Shaping a nanobody against a RelE/ParE family toxin

The surface this nanobody covers is largely helical, a patch of aromatic and aliphatic side chains bordered by charged ones. It belongs to the target, a type II toxin-antitoxin system RelE/ParE family toxin from a Verrucomicrobiota bacterium. Nothing here is measured in a laboratory: all structures and outcomes are computed.

Target sequence: MIYYRSGFARRYKKPPPDQQSRVDAAILRFQDAVGKPHAHAGIGLRPFGRFLEFRAGLDLRILALPEGGDFFLICVGDHDEVRSSLKNNG

Starting nanobody: EVQLVESGGGLVQAGGSLRLFCAASGFTIYLSVMAWLRQAPGKRREWVALIRLFGTTHYADSVKDRFTISRDNAKNTVSLQMNSLKPEDTAIYFCARIDYRGRPLWGQGTQVTVSS

Computed backbone of the complex, before any changes:
Amino acid sequence: MIYYRSGFARRYKKPPPDQQSRVDAAILRFQDAVGKPHAHAGIGLRPFGRFLEFRAGLDLRILALPEGGDFFLICVGDHDEVRSSLKNNG
Amino acid sequence: EVQLVESGGGLVQAGGSLRLFCAASGFTIYLSVMAWLRQAPGKRREWVALIRLFGTTHYADSVKDRFTISRDNAKNTVSLQMNSLKPEDTAIYFCARIDYRGRPLWGQGTQVTVSS
């Protein structure tokens, strides 16, 4: 199951609508892929310690925390914003 | 199997209101992108309203401030509240799930007819 906090949803609303649609597409692809181990190709999951990172278009990244078979969407932002979120959620 | 079933259409007088419902089965509308489209006689299907993964909504200019899209996760439904209806709102209304490629999967639709 994929979950999110209100803080993630608030950050999601900051980018322009075209970037929000890329975030939607990335999350939908992630949702489809985590239920299908053989279909992980092309979604670009990258481990960052206990977190997973994946892209939403060229500019944005999404950080997720795997927990007991579930995934928690932590933040969405550019490279620097994601790096700041990793430091603050440490 | 994924299905979308629209309901709530009918005949209404201009200036009236109508609420459409879309029941989803085979998937949860939680973390989905849902939309309403409509097709008037002799016209192409046009976008009406959209609700994104986290509740942000968008509307076509022709329906803005008159129509409201909403989601009920408990009932697994999407609805469209239509106020101040005009004869030009007459159409078959389709509920859609938008996949990650932007492609709609939609049902058979429900007819809305607005008389003058």
């Amino acid at each position: 199951m994929i979950y999110y906090r209100s803080g993630f949803a608030r950050r999601y609303k900051k980018p322009p609508p075209d970037q929000q649609s890329r975030v939607d597409a990335a999350i939908l692809r992630f949702q489809d892929a985590v239920g299908k181990p053989h279909a992980h190709a092309g979604i670009g999951l990258r481990p960052f310690g206990r977190f997973l990172e994946f892209r939403a278009g060229l500019d944005l990244r999404i950080l997720a925390l795997p927990e007991g078979g579930d995934f928690f969407l932590i933040c969405v932002g550019d490279h620097d914003e994601v790096r700041s979120s990793l430091k603050n959620n440490g | 199997e994924v299905q979308l079933v629209e309901s709530g259409g009918g005949l209404v007088q201009a200036g009236g209101s109508l609420r459409l419902f879309c029941a989803a089965s085979g998937f949860t509308i939680y973390l989905s992108v849902m939309a309403w489209l409509r097709q008037a006689p002799g016209k192409r299907r046009e976008w009406v309203a959209l609700i994104r993964l986290f509740g942000t909504t968008h509307y076509a200019d022709s329906v803005k401030d008159r129509f409201t899209i909403s989601r009920d996760n408990a009932k697994n439904t999407v609805s469209l509240q239509m106020n101040s209806l005009k004869p030009e709102d007459t159409a078959i209304y389709f509920c859609a799930r938008i996949d990650y490629r932007g492609r709609p999967l939609w049902g058979q639709g429900t007819q809305v007819t607005v008389s003058s």

Residues are numbered sequentially along each chain, not by an antibody scheme. At the start, the binder's CDR1 loop lies near the target's N-terminus, CDR2 covers the patch around target Tyr12, Asp24 and Ile27, and CDR3 reaches target Leu28 and Arg29. Every mutation is in the binder, and each mutant is compared with the parent sequence, the best design so far.

1. What happens to binding with leucine 53 to tyrosine and phenylalanine 54 to glycine? Predicted binding is greatly reduced. In the parent sequence, Leu53 rests on target Asp24, Ile27 and Leu28, and Phe54 on target Tyr4, Phe8, Tyr12 and Ile27. The mutant cannot be placed reliably and is dropped. Glycine probably leaves the aromatic patch uncovered, though the tyrosine may also contribute.

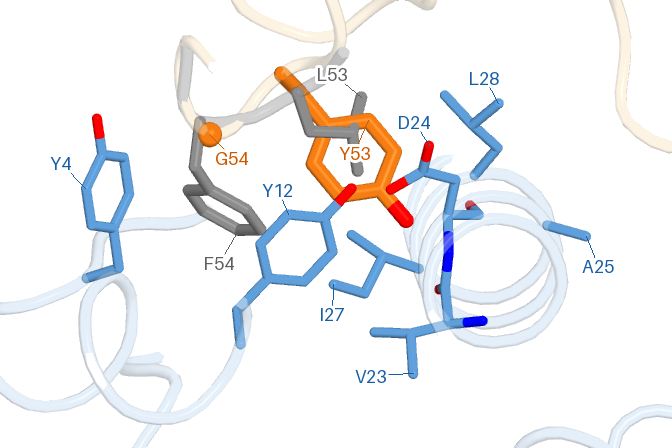
Leucine 53 to tyrosine and phenylalanine 54 to glycine, overlaid on the parent pose near target Tyr12 and Ile27, with old side chains gray, new ones orange and target residues blue. Throughout, dashed lines are the polar contacts of just the one model drawn; the text follows the consensus of the predictions, so the two can differ.

2. Is binding stronger or weaker with leucine 53 to aspartate and threonine 56 to arginine? Much weaker, by prediction, so the parent sequence stays. Binder Thr56 only grazes target Tyr12, Lys13 and Gln20, whereas Leu53 lies against target Asp24, which could repel an aspartate. No dependable pose emerges to separate the two effects.

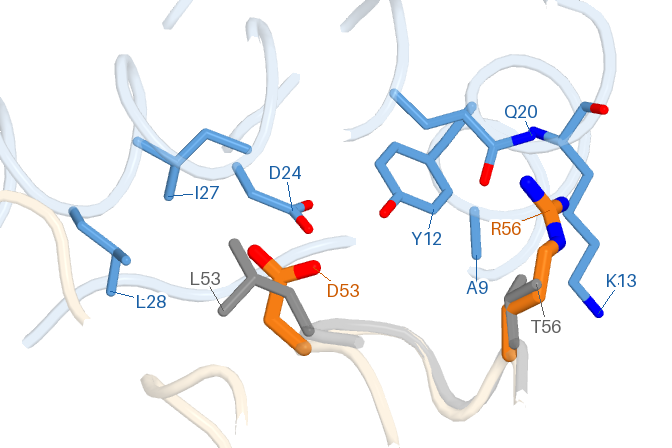
Leucine 53 to aspartate and threonine 56 to arginine, overlaid on the parent pose near target Lys13 and Asp24.

3. Does tyrosine 100 to leucine improve affinity? No, predicted affinity drops sharply, and the tyrosine stays. This CDR3 ring lies across target Ala25, Leu28 and Arg29, and with leucine the binding position becomes uncertain. Hydrophobicity alone seems insufficient here.

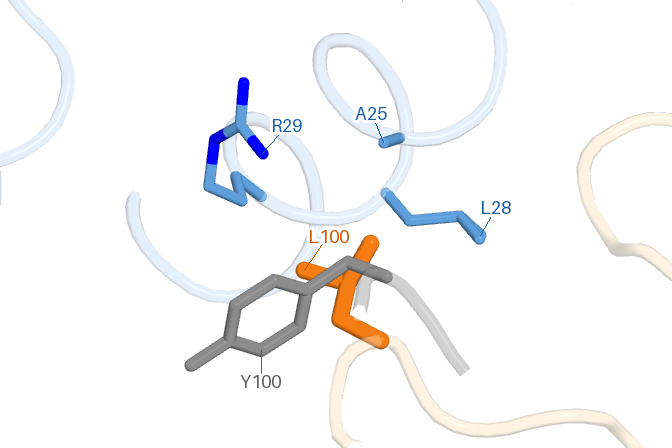
Tyrosine 100 to leucine, beside target Ala25, Leu28 and Arg29.

4. In which direction do arginine 52 to lysine and phenylalanine 54 to tyrosine push binding? Steeply downward in the model, so neither is kept. Binder Arg52 touches target Ser21 and forms a salt bridge with Asp24. The mutant has no trustworthy pose. Lysine may keep the charge but miss arginine's geometry, or the added hydroxyl at 54 may suit the aromatic patch poorly.

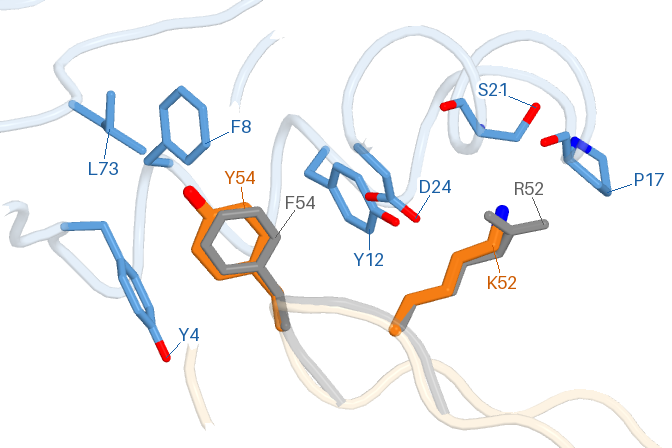
Arginine 52 to lysine and phenylalanine 54 to tyrosine, overlaid on the parent pose near target Phe8, Ser21 and Asp24.

5. What is the effect of tyrosine 100 to valine? The predicted effect is negative, and the mutant, which cannot be positioned with certainty, is set aside. Like leucine, valine probably cannot replace a broad ring over target Ala25, Leu28 and Arg29. The contacts do not explain why it costs less.

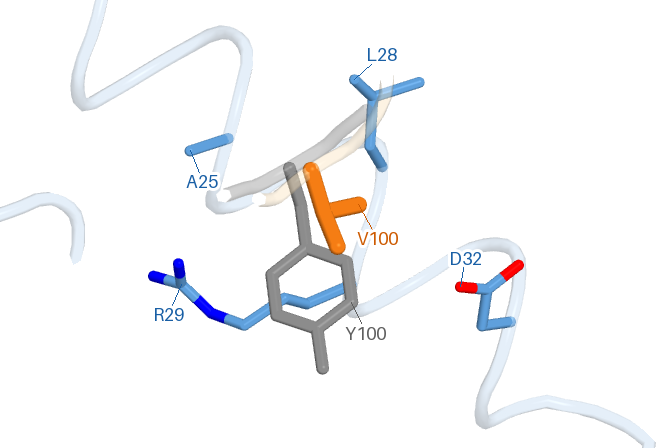
Tyrosine 100 to valine, beside target Leu28, Arg29 and Asp32.

6. How does binding respond to tyrosine 30 to tryptophan? Modelled binding is reduced, and the parent sequence stands. Tyr30 in CDR1 hydrogen-bonds to the backbone of target Ile2 and leans on Tyr4. Tryptophan is bulkier and lacks the hydroxyl, either of which may matter, but its placement is unresolved.

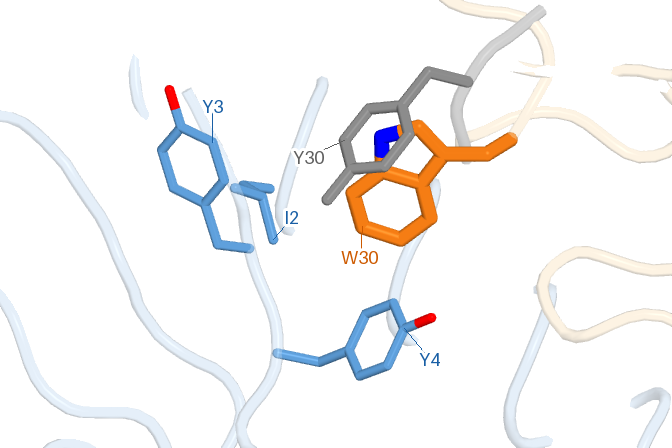
Tyrosine 30 to tryptophan, beside target Ile2, Tyr3 and Tyr4.

7. Does leucine 31 to threonine make binding stronger or weaker? Weaker, as computed, so it is not adopted. Binder Leu31 sits against target Ile2, a nonpolar contact that a shorter, more polar side chain might lose in this parent sequence. The mutant's pose is too uncertain to confirm that.

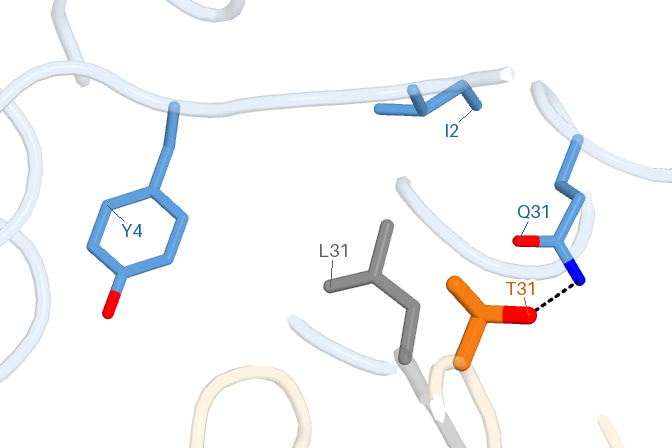
Leucine 31 to threonine, beside target Ile2, Tyr4 and Gln31.

8. Do leucine 31 to methionine and phenylalanine 54 to leucine improve affinity? Yes, predicted affinity improves, and this mutant becomes the parent sequence. Met31 trades target Ile2 for Tyr4 and makes a backbone hydrogen bond to target Gln31. Leu54 keeps target Tyr4, Phe8 and Tyr12 and exchanges Ile27 for Ala9, while binder Arg52 loses its packing against target Ser21. Neither mutation can be credited alone.

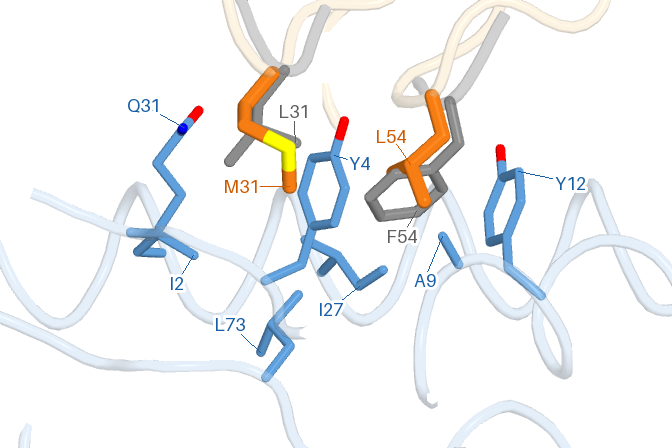
Leucine 31 to methionine and phenylalanine 54 to leucine, beside target Tyr4, Ala9, Tyr12 and Gln31.

9. Which way does binding move with serine 32 to threonine, arginine 52 to phenylalanine, leucine 54 to tyrosine and isoleucine 98 to tyrosine? Far downward, by prediction, with no reliable complex, so all are discarded. Binder Ser32 and Ile98 contribute little direct contact, but Arg52 now hydrogen-bonds to target Ser21 and the Gln20 backbone while pairing with Asp24. Phenylalanine can do none of this, making it one likely cause.

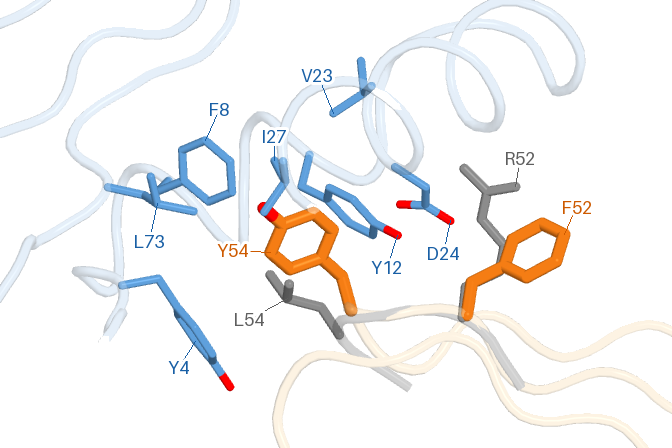
Arginine 52 to phenylalanine and leucine 54 to tyrosine, overlaid on the parent pose near target Phe8, Tyr12 and Asp24.

10. What is the effect of isoleucine 98 to methionine? Neutral, as modelled, so the parent sequence is unchanged. Either side chain only brushes target Leu28. Binder Tyr100 picks up contact with target Ala25, without evident benefit.

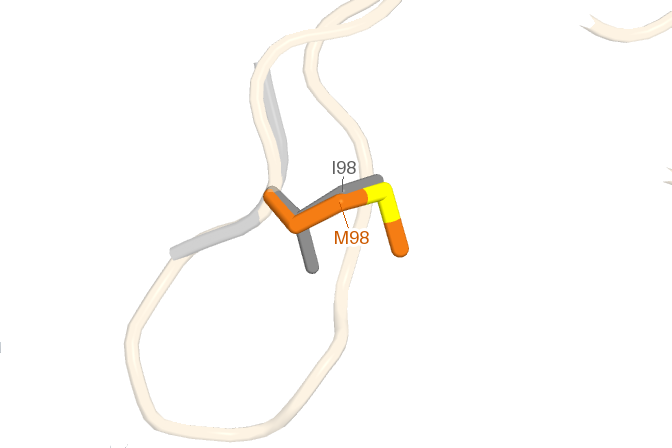
Isoleucine 98 to methionine, with no target residue near enough to draw.

11. What follows for binding from serine 32 to glycine and leucine 54 to serine? Predicted binding is greatly reduced, and the mutant is rejected. Binder Ser32 has no lasting target contact, while Leu54 covers target Tyr4, Phe8, Ala9 and Tyr12. No convincing pose results. A small polar serine probably covers that patch badly, and glycine may loosen CDR1.

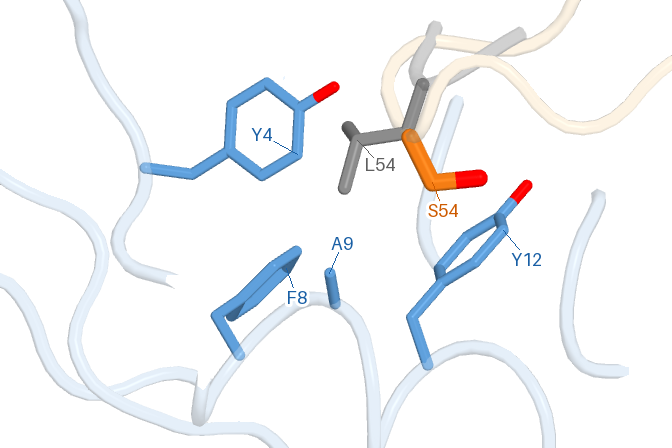
Leucine 54 to serine, beside target Tyr4, Phe8, Ala9 and Tyr12.

12. Is binding stronger or weaker with arginine 52 to serine, leucine 53 to alanine, isoleucine 98 to valine and tyrosine 100 to threonine? Far weaker in the model, and none carries forward. Every side chain shrinks, presumably giving up the salt bridge to target Asp24 and much of the packing on Ile27, Leu28, Arg29 and Asp32. The mutant finds no well-defined position.

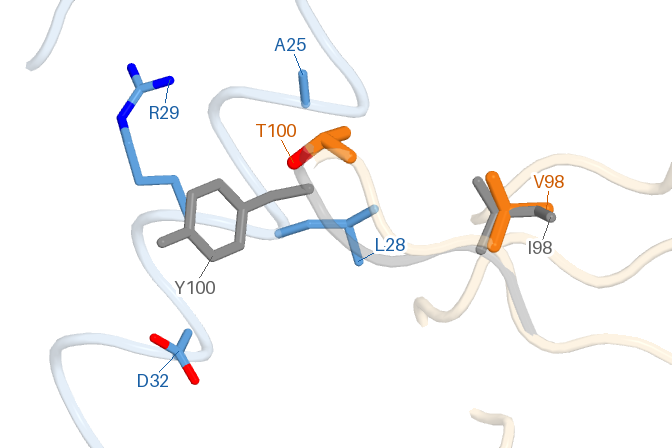
Isoleucine 98 to valine and tyrosine 100 to threonine, overlaid on the parent pose near target Leu28, Arg29 and Asp32.

13. Do methionine 31 to tryptophan and arginine 52 to lysine improve affinity? No, computed affinity falls a long way, and the parent sequence holds. Tryptophan may crowd the space by target Tyr4 and Gln31, and lysine may fail to reproduce arginine's bonds to target Gln20, Ser21 and Asp24. With the pose in doubt, both remain suspects.

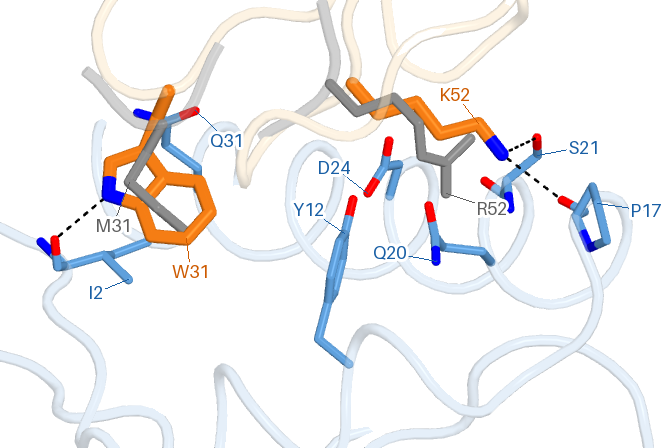
Methionine 31 to tryptophan and arginine 52 to lysine, beside target Gln20, Asp24 and Gln31.

14. In which direction do tyrosine 30 to phenylalanine and methionine 31 to threonine push binding? Upward, by prediction, giving a new parent sequence. Position 30 lets go of target Tyr3 and Tyr4, and position 31 leaves Tyr4 and its bond to Gln31, only skimming target Leu28 and Gln31. Elsewhere, binder Leu53 gains a backbone hydrogen bond to target Tyr12, binder His58 a hydrogen bond to target Gln20, and binder Tyr100 contact with target Ala25. A looser CDR1 may let the other loops settle. Threonine 31 fares worse in mutant 7, so its value appears to depend on its surroundings.

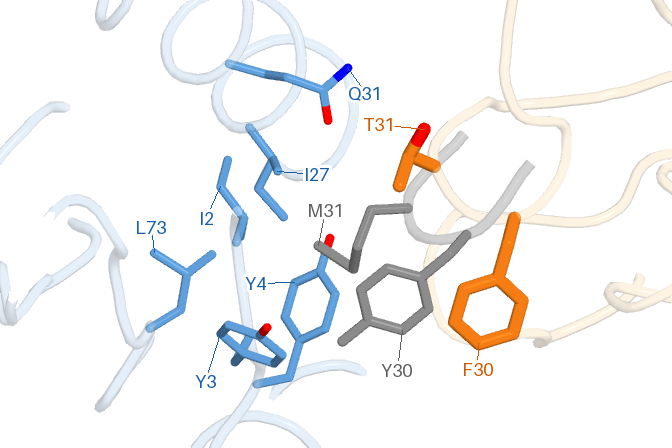
Tyrosine 30 to phenylalanine and methionine 31 to threonine, beside target Tyr3, Tyr4 and Gln31.

15. What happens to binding with leucine 53 to phenylalanine and isoleucine 98 to methionine? Modelled binding is greatly reduced, and the mutant is passed over, with no secure placement. Methionine 98 is neutral in mutant 10, so suspicion falls on fitting a ring where Leu53 meets target Asp24, Ile27 and Leu28, at least in this parent sequence.

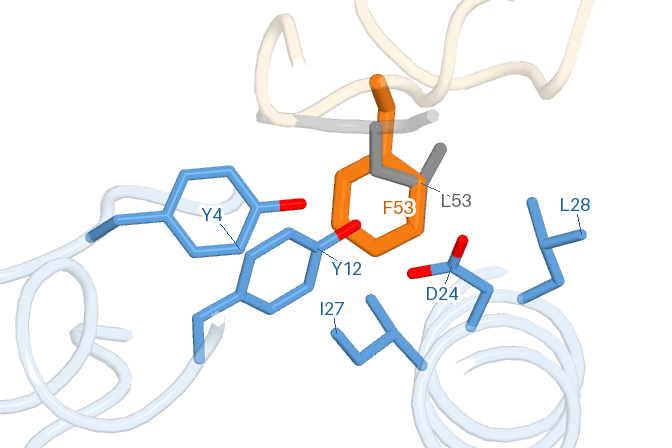
Leucine 53 to phenylalanine, overlaid on the parent pose near target Asp24, Ile27 and Leu28.

16. Is binding stronger or weaker with isoleucine 29 to valine, leucine 53 to phenylalanine, threonine 56 to valine and isoleucine 98 to methionine? Stronger, as predicted, and all four enter the parent sequence. Phe53 keeps leucine's contacts and adds packing against target Tyr4, Tyr12 and Gln31. Val56 settles onto target Tyr12 and Lys13, which threonine only grazes. Val29 makes no steady contact, Met98 hardly reaches target Leu28, and binder Arg52 loses its bond to the target's Gln20 backbone. Only the two valines distinguish this from mutant 15, so one or both apparently accommodate the ring, with Val56 the likelier given its contacts.

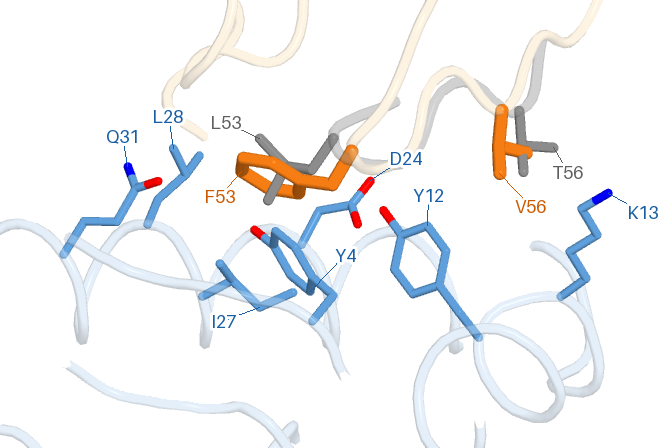
Leucine 53 to phenylalanine and threonine 56 to valine, beside target Tyr12, Lys13, Ile27 and Gln31.

17. What is the effect of proline 104 to phenylalanine? The computed effect is positive, and the mutation joins the parent sequence. Neither residue stays in touch with the target, so the benefit is probably indirect, perhaps a reshaping of CDR3 once proline's backbone constraint is gone. Binder Met98 now lies against target Ser21, Asp24 and Leu28. Meanwhile, binder Leu54, His58 and Tyr100 lose their respective contacts with target Phe8, Gln20 and Ala25.

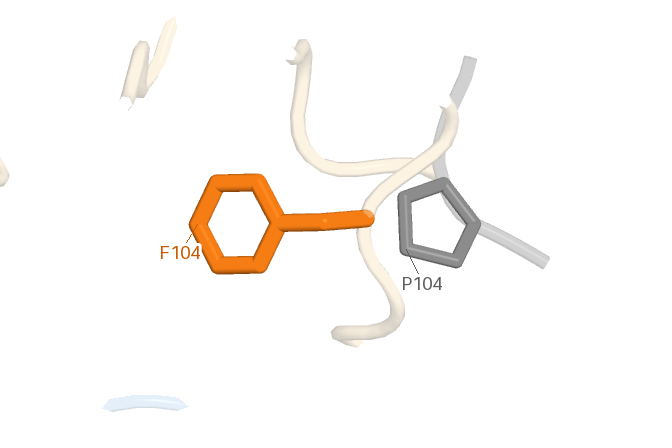
Proline 104 to phenylalanine, with the old binder overlaid on the new pose and no target residue near enough to draw.

18. Do phenylalanine 53 to leucine and leucine 54 to phenylalanine improve affinity? No, predicted affinity drops, and the parent sequence is retained. Leu53 keeps the backbone bond to target Tyr12 but packs only against Ile27, giving up Tyr12, Asp24, Leu28 and Gln31. Phe54 keeps target Tyr4 and Tyr12 and trades Ala9 for Leu73. In this setting, the ring seems more useful at 53.

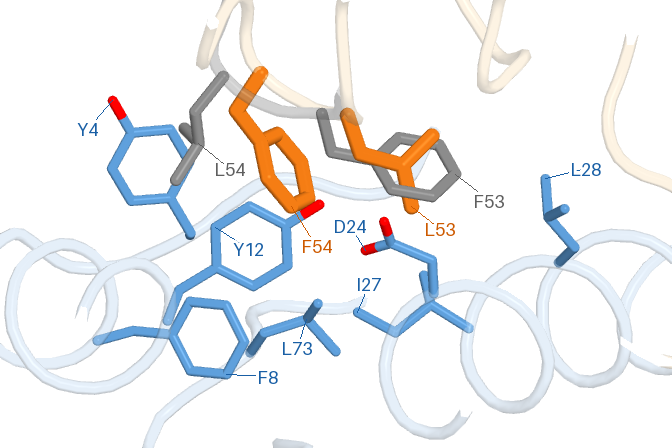
Phenylalanine 53 to leucine and leucine 54 to phenylalanine, beside target Tyr4, Tyr12, Ile27 and Leu73.

The best design overall is mutant 17, which has a confidently modelled interface and is predicted to bind far better than the starting nanobody.

Final sequence: EVQLVESGGGLVQAGGSLRLFCAASGFTVFTSVMAWLRQAPGKRREWVALIRFLGVTHYADSVKDRFTISRDNAKNTVSLQMNSLKPEDTAIYFCARMDYRGRFLWGQGTQVTVSS

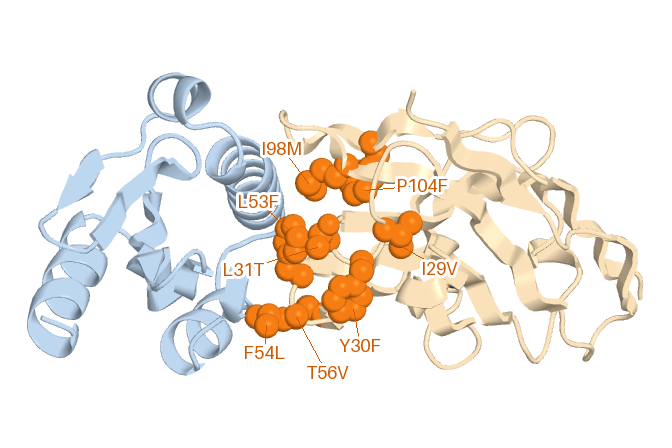
The whole final complex, with the target pale blue, the binder pale orange and side chains that differ from the start as orange spheres.

What, then, does this target want from a binder? The predictions favor an interface carried by binder positions 52, 53, 54 and 100. Arginine at 52 pairs with target Asp24 and hydrogen-bonds to Gln20. Phenylalanine at 53 spans target Tyr12, Asp24, Ile27, Leu28 and Gln31, but is favored only alongside the valines at 29 and 56. Leucine at 54 covers target Tyr4, Ala9 and Tyr12. Tyrosine at 100 lies over target Leu28, Arg29 and Asp32, with hydrogen bonds to the latter two.

Around that core, the predictions favor nonpolar support: valine at 56 against target Tyr12 and Lys13, and methionine at 98, which engages target Ser21, Asp24 and Leu28 once binder position 104 is phenylalanine. CDR1 can touch lightly, with Val33 on target Asp24 and Thr31 making a backbone bond to target Gln31.

The predictions argue against smaller aliphatic residues at 100. They also disfavor replacing Arg52, putting aspartate, alanine or tyrosine at 53, and putting glycine, serine or tyrosine at 54, although these warnings all come from mutants carrying several changes at once.